The target is a putative nucleotidyltransferase from Bacteroidota, and the sequence used here may represent just one domain of it. The binding site is largely helical, with an exposed patch of aromatic and aliphatic side chains bordered by a strand, loops and several charged residues. The binder is a nanobody (VHH). All structures and outcomes below are computed rather than measured, so real binding may differ.

Target sequence: MEIINIHTKTLERLCQKYSVKRMYVFGSVTTPLFTQESDLDFLIDFDDKLDFATYANNFFLLQEELSNLFHRKIDLITEKSLRNPYLIESINASKKMIYGSE

Starting nanobody: DVQLVESGGGSVQAGGSLRLSCAASGKTSNINGMGWFRQAPGKEREGVAAGFSRPGLIYYADSVKGRFTVSLDNAENTVYLQMNSLKPEDTALYYCAAAQFVYPGGQWYFAKAYWGQGTQVTVSS

Numbering runs sequentially along each chain and follows no antibody scheme. At the start, the nanobody's Phe37, Ala97, Ala99 and Trp115 gather around target Phe60, while its CDR2 and CDR3 loops cover neighbouring surface. Each trial edits the best design so far, called the template, and is compared with it.

## Trial 1: Positions 97, 110 and 112

Changing Ala97 to Leu, Phe110 to Asp and Lys112 to His in CDR3 is predicted to impair binding severely. No reliable pose emerges, and the template stays. In the template, Ala97 rests on target Phe60, Lys112 only grazes the target, and Phe110 lies against target Phe52, Tyr55, Ala56, Phe59 and Phe60. Placing a carboxylate among those nonpolar groups is probably costly, although Leu97 could also crowd the interface.

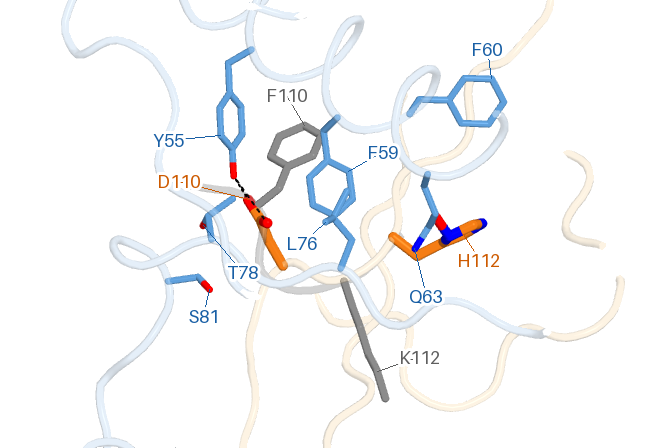
Phe110 to Asp and Lys112 to His near target Tyr55, Phe59 and Phe60, with old side chains gray, new ones orange and target residues blue. Here and below, any dashes link polar atoms that lie close in one sampled model; the text goes by what most predictions agree on, which may be fewer bonds.

## Trial 2: Position 112

With Lys112 to Asn alone, computed binding is essentially unchanged, and the edit is not kept. Both side chains merely brush target Phe59, Asp75 and Leu76. Nanobody Trp115 gains a hydrogen bond to target Gln63 without evident benefit. The positive charge at this position appears dispensable.

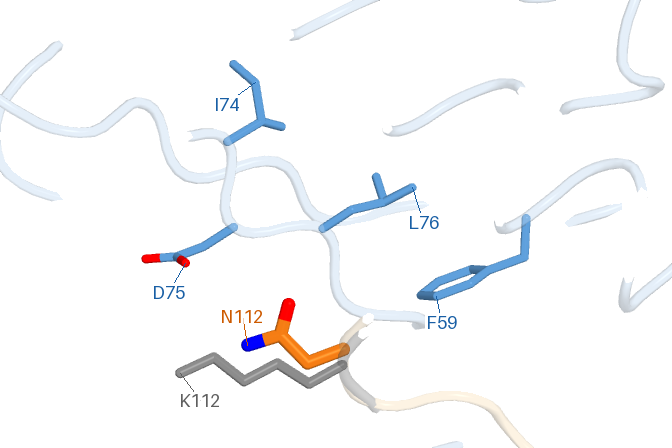
Lys112 to Asn beside target Phe59, Asp75 and Leu76.

## Trial 3: Position 102

Val102 to Thr in CDR3 is expected to leave affinity about the same, so Val stays. Val packs against target Ser81, whereas the similarly shaped but more polar Thr sits only loosely by target Lys80, Ser81 and Arg83. This small contact seems to contribute little.

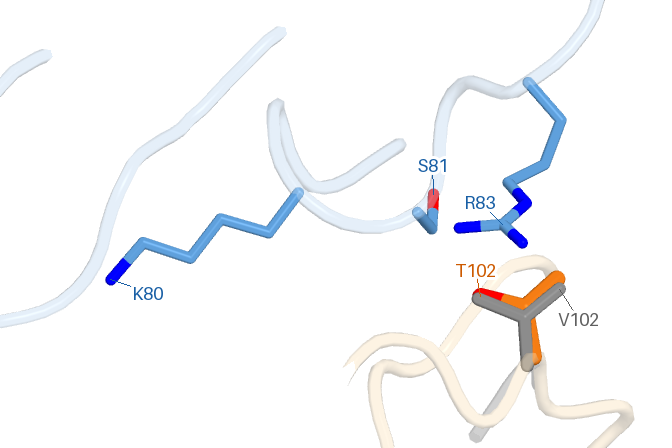
Val102 to Thr beside target Lys80, Ser81 and Arg83.

## Trial 4: Positions 52, 102 and 109

The combination of Phe52 to Trp, Val102 to Ile and Tyr109 to His is level with the template by the score and is set aside. In CDR2, Trp52 keeps the contact with the target's own Phe52 and also reaches target Ala56. Ile102 touches target Arg83 as well as Ser81, and His109 lies on target Lys80 and Ser81 as Tyr did. Either the extra contacts matter little or the edits offset one another.

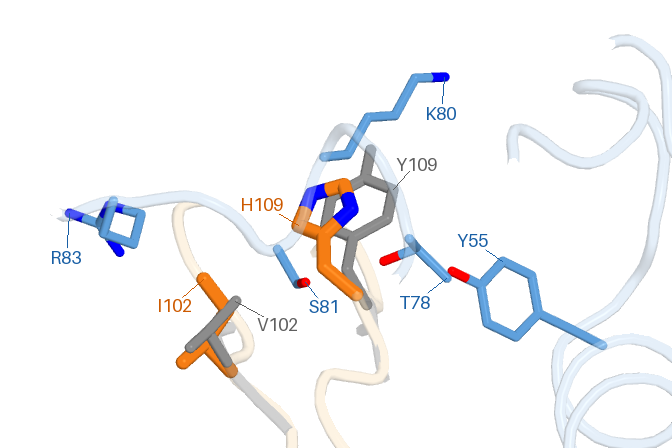
Tyr109 to His and Val102 to Ile near target Lys80, Ser81 and Arg83.

## Trial 5: Position 52

Nanobody Phe52 to Tyr is expected to enhance affinity greatly, and this design becomes the template. The ring still packs on target Phe52 and now meets target Ala56 too. Nearby, nanobody Tyr59 gains packing and a hydrogen bond with target Asn57, while Trp108 loses its packing on target Phe52.

Tyr adds a hydroxyl to the same ring, which may suit the edge of a hydrophobic patch and help seat CDR2. Trp also reached Ala56, however, with no net gain in its combination, so that contact alone may not explain the effect.

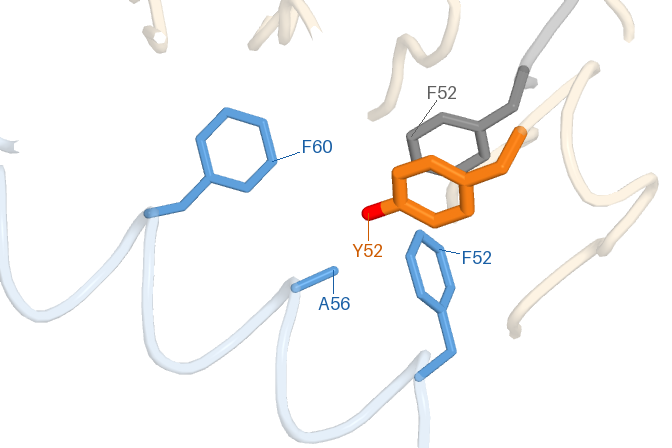
Nanobody Phe52 to Tyr with target Phe52, Ala56 and Phe60.

## Trial 6: Position 104

Computed binding goes up with Pro104 to Arg in CDR3, and the edit is carried forward. Pro packed against target Arg83, whereas Arg hydrogen bonds to the backbone of target Lys80 and Leu82. Its long side chain can donate hydrogen bonds to carbonyl oxygens, which plausibly explains how a cation suits this basic stretch. The gain comes despite the loss of two nanobody contacts: the Tyr59 hydrogen bond to target Asn57 and a Lys112 salt bridge with target Asp75.

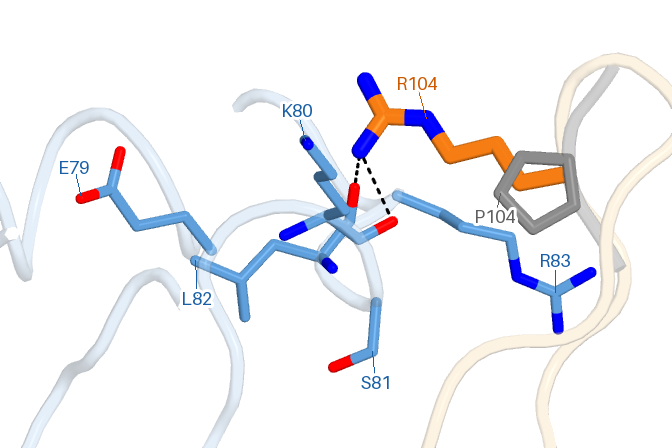
Pro104 to Arg beside target Lys80, Leu82 and Arg83.

## Trial 7: Positions 55, 58 and 100

A design with Pro55 to Val and Ile58 to Thr in CDR2, plus Gln100 to Glu in CDR3, is more likely to bind, by the model. It becomes the template. Val55 packs on target Phe52 just as Pro did, and positions 58 and 100 make no lasting target contact before or after. Nanobody Tyr59 recovers its hydrogen bond to target Asn57. A shift in loop conformation may be responsible, but the contacts single out no edit.

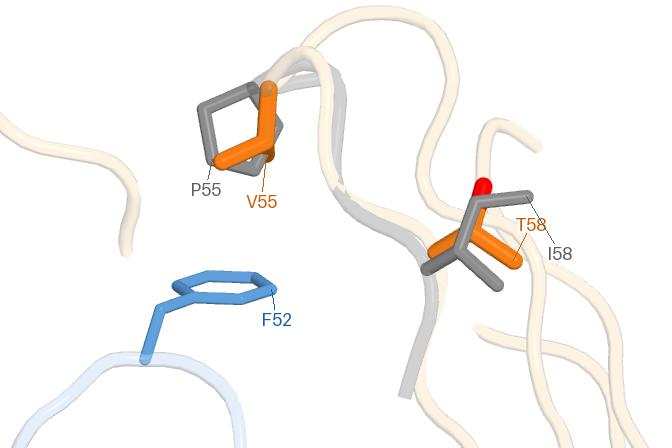
Pro55 to Val and Ile58 to Thr, shown with target Phe52.

## Trial 8: Positions 101, 107 and 108

Together, Phe101 to Tyr, Gln107 to Gly and Trp108 to Tyr in CDR3 are predicted to improve binding, and all three are kept. Tyr101 preserves the packing on target Phe52, and Tyr108 settles against that ring where Trp had only skimmed it. Position 107 remains out of steady contact. Nanobody Phe110 also regains packing on target Phe52 and a backbone-to-backbone hydrogen bond with target Thr78. A smaller ring and a flexible Gly may let the loop fit more closely, though their effects cannot be separated.

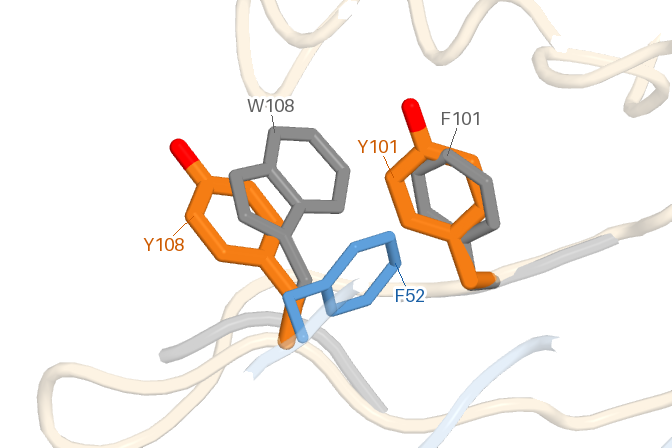
Trp108 to Tyr and Phe101 to Tyr around target Phe52.

## Trial 9: Position 110

Phe110 to Leu is inferior by the score, so Phe is retained. Leu still contacts target Phe52, Tyr55, Ala56 and Phe59, and its backbone still hydrogen bonds to target Tyr55, Thr78 and Ser81. However, it no longer reaches target Phe60, and the backbone-to-backbone bond with Thr78 disappears. Nanobody Tyr101 also leaves target Phe52. Hydrophobicity alone seems insufficient here, where the length and flat face of a phenyl ring probably fill the space better.

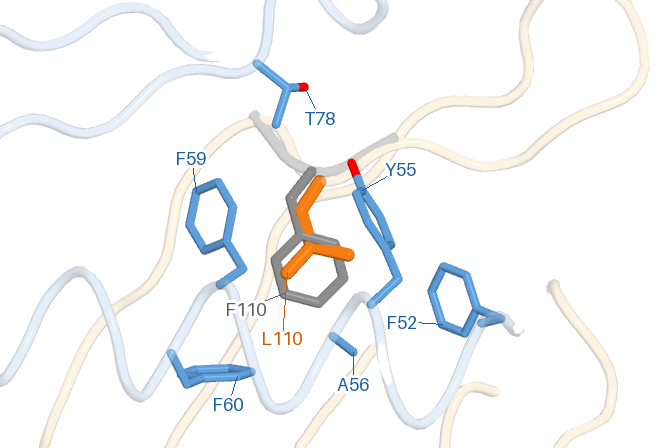
Phe110 to Leu among target Phe52, Tyr55, Ala56, Phe59 and Phe60.

## Trial 10: Positions 52, 55 and 109

Computed binding goes down sharply with Tyr52 to Asn, Val55 to Ala and Tyr109 to Lys. The complex cannot be modelled with confidence, and the edits are dropped. The first two shrink side chains that cover target Phe52, and the third puts a positive charge where a ring lay against target Lys80. Lost packing and charge repulsion are both plausible causes.

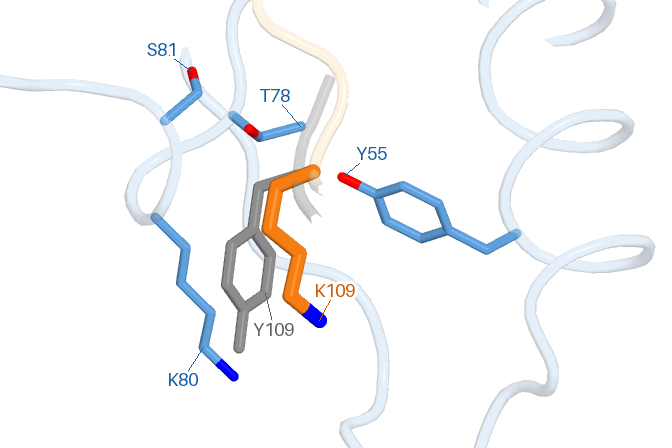
Tyr109 to Lys near target Tyr55, Thr78, Lys80 and Ser81.

## Trial 11: Position 109

Tyr109 to Phe makes no appreciable difference to predicted affinity, and the template keeps Tyr. Both rings pack on target Lys80 and Ser81. The hydroxyl therefore appears unnecessary, in contrast to position 52, where the same chemical difference has a large computed effect.

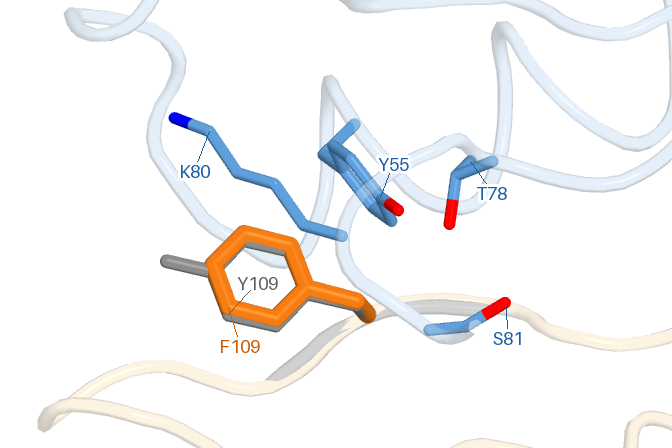
Tyr109 to Phe beside target Lys80 and Ser81.

## Trial 12: Position 108

Tyr108 to Leu is expected to reduce affinity and is not adopted. Leu still touches target Phe52, but three other nanobody contacts lapse: Tyr101 with target Phe52, Arg104 with target Arg83 and Phe110 with target Phe60. New contacts from nanobody Ala113 and Trp115 to target Gln63 do not compensate. These scattered changes suggest that a flat ring at 108 helps hold CDR3 in position.

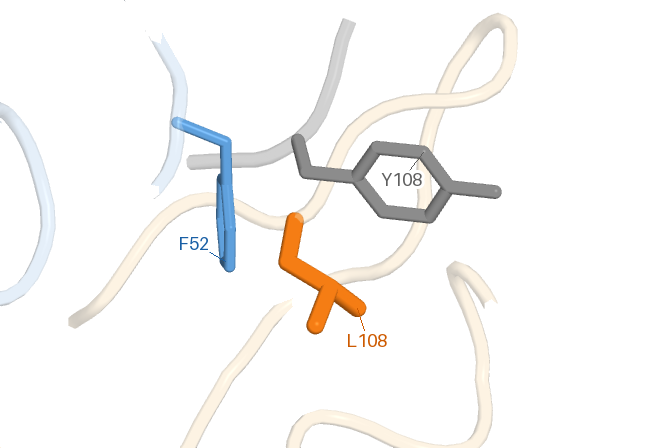
Tyr108 to Leu against target Phe52.

## Trial 13: Positions 102, 109 and 110

With Val102 to Gly, Tyr109 to His and Phe110 to Trp, the nanobody is far less likely to bind, by the model. Its placement becomes uncertain, and the template stands. His109 was tolerated in trial 4, which directs suspicion toward the other edits. Trp may be too bulky for the space Phe110 occupies beside target Tyr55 and Phe59, while Gly removes the side chain touching target Ser81 and may loosen the loop.

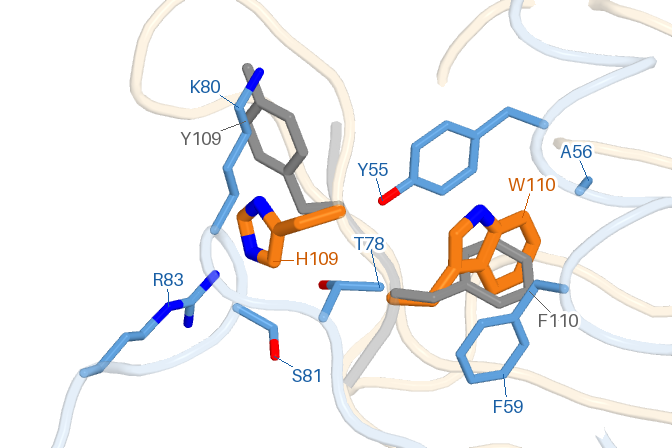
Phe110 to Trp and Tyr109 to His near target Tyr55, Phe59, Lys80 and Ser81.

## Trial 14: Position 57

Leu57 to Ile in CDR2 leaves computed binding much as it was, so Leu remains. Leu packs on target Phe52 and Ala53, while Ile, which branches closer to the backbone, keeps only the Phe52 contact. Touching Ala53 from this position apparently adds little.

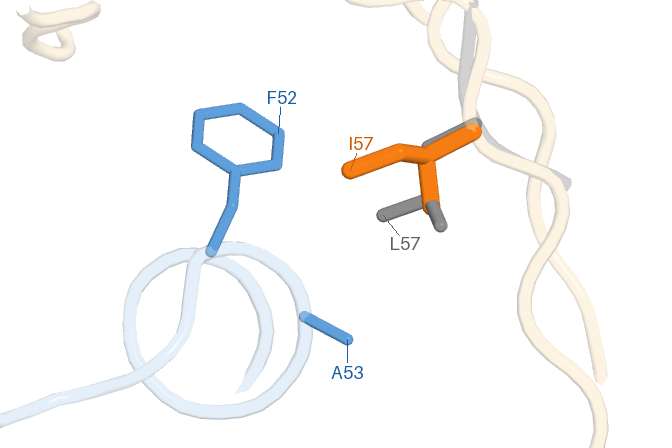
Leu57 to Ile beside target Phe52 and Ala53.

## Trial 15: Positions 109, 110 and 113

Tyr109 to Glu, Phe110 to Ser and Ala113 to Gly are together predicted to impair binding drastically. No dependable pose is found, and none is kept. The edits remove two rings and the methyl group that Ala113 places against target Phe59 and Phe60. Glu might in principle pair with target Lys80, but this would probably not repay so much lost nonpolar packing.

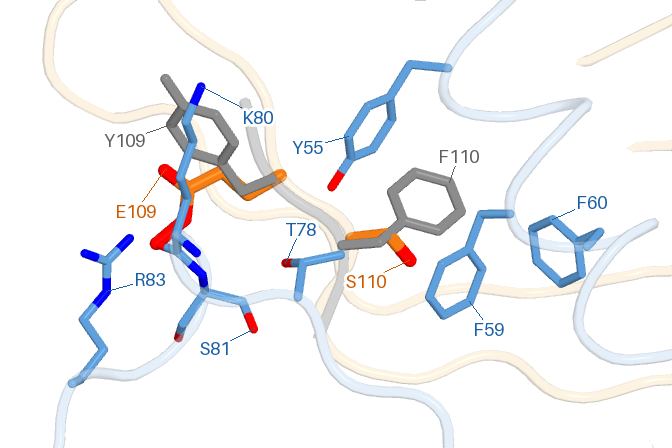
Phe110 to Ser and Tyr109 to Glu near target Tyr55, Phe59, Phe60 and Lys80.

## Trial 16: Position 108

Tyr108 to His is comparable to the template by the score, and Tyr is retained. His packs on target Phe52 as Tyr does. Since the more hydrophobic Leu fared worse, a planar ring seems to matter more here than hydrophobicity.

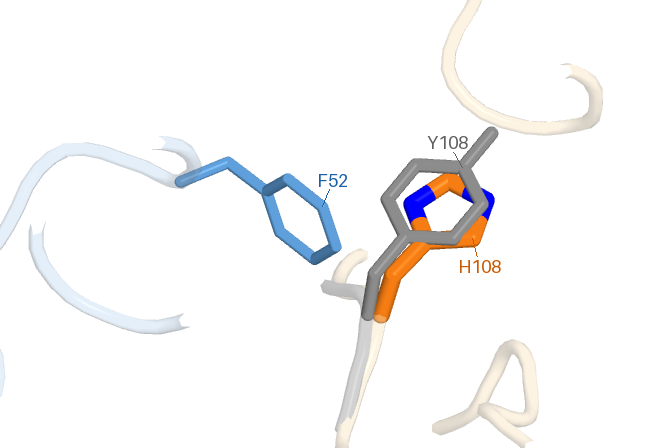
Tyr108 to His against target Phe52.

## The resulting design

The best design is the one from trial 8, which accumulates the edits of trials 5 through 8. It is far superior to the starting nanobody by the score, and its interface is predicted with confidence.

Final nanobody: DVQLVESGGGSVQAGGSLRLSCAASGKTSNINGMGWFRQAPGKEREGVAAGYSRVGLTYYADSVKGRFTVSLDNAENTVYLQMNSLKPEDTALYYCAAAEYVYRGGGYYFAKAYWGQGTQVTVSS

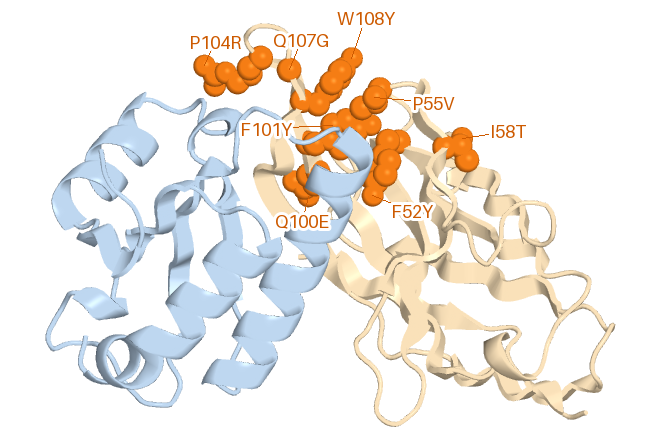
The final complex, with the target pale blue, the nanobody pale orange and side chains that differ from the start as orange spheres.

## What the predictions favor

The predictions favor close coverage of target Phe52 and Phe60. Around target Phe52, the nanobody is best served by Tyr at 52 and a ring such as Tyr or His at 108, accompanied by Val55, Leu or Ile at 57, and Tyr101. Phe is the preferred residue at 110, spanning both target rings while its backbone hydrogen bonds to target Thr78. Nanobody Phe37, Ala97, Ala99, Ala113 and Trp115 enclose target Phe60, though none was tested alone.

At the rim, the model favors Arg104, which hydrogen bonds to the target backbone, and accepts Tyr or Phe at 109. Positions 102 and 112 tolerate modest polar substitutions. Untested framework salt bridges join nanobody Asp1, Glu44 and Arg45 to target Lys73, Lys17 and Glu64, respectively.

The predictions argue against Leu at 108 or 110. They also disfavor, with less certainty about the individual cause, combinations that put Asp, Ser or Trp at 110, or that strip side-chain cover from target Phe52 while placing Lys at 109.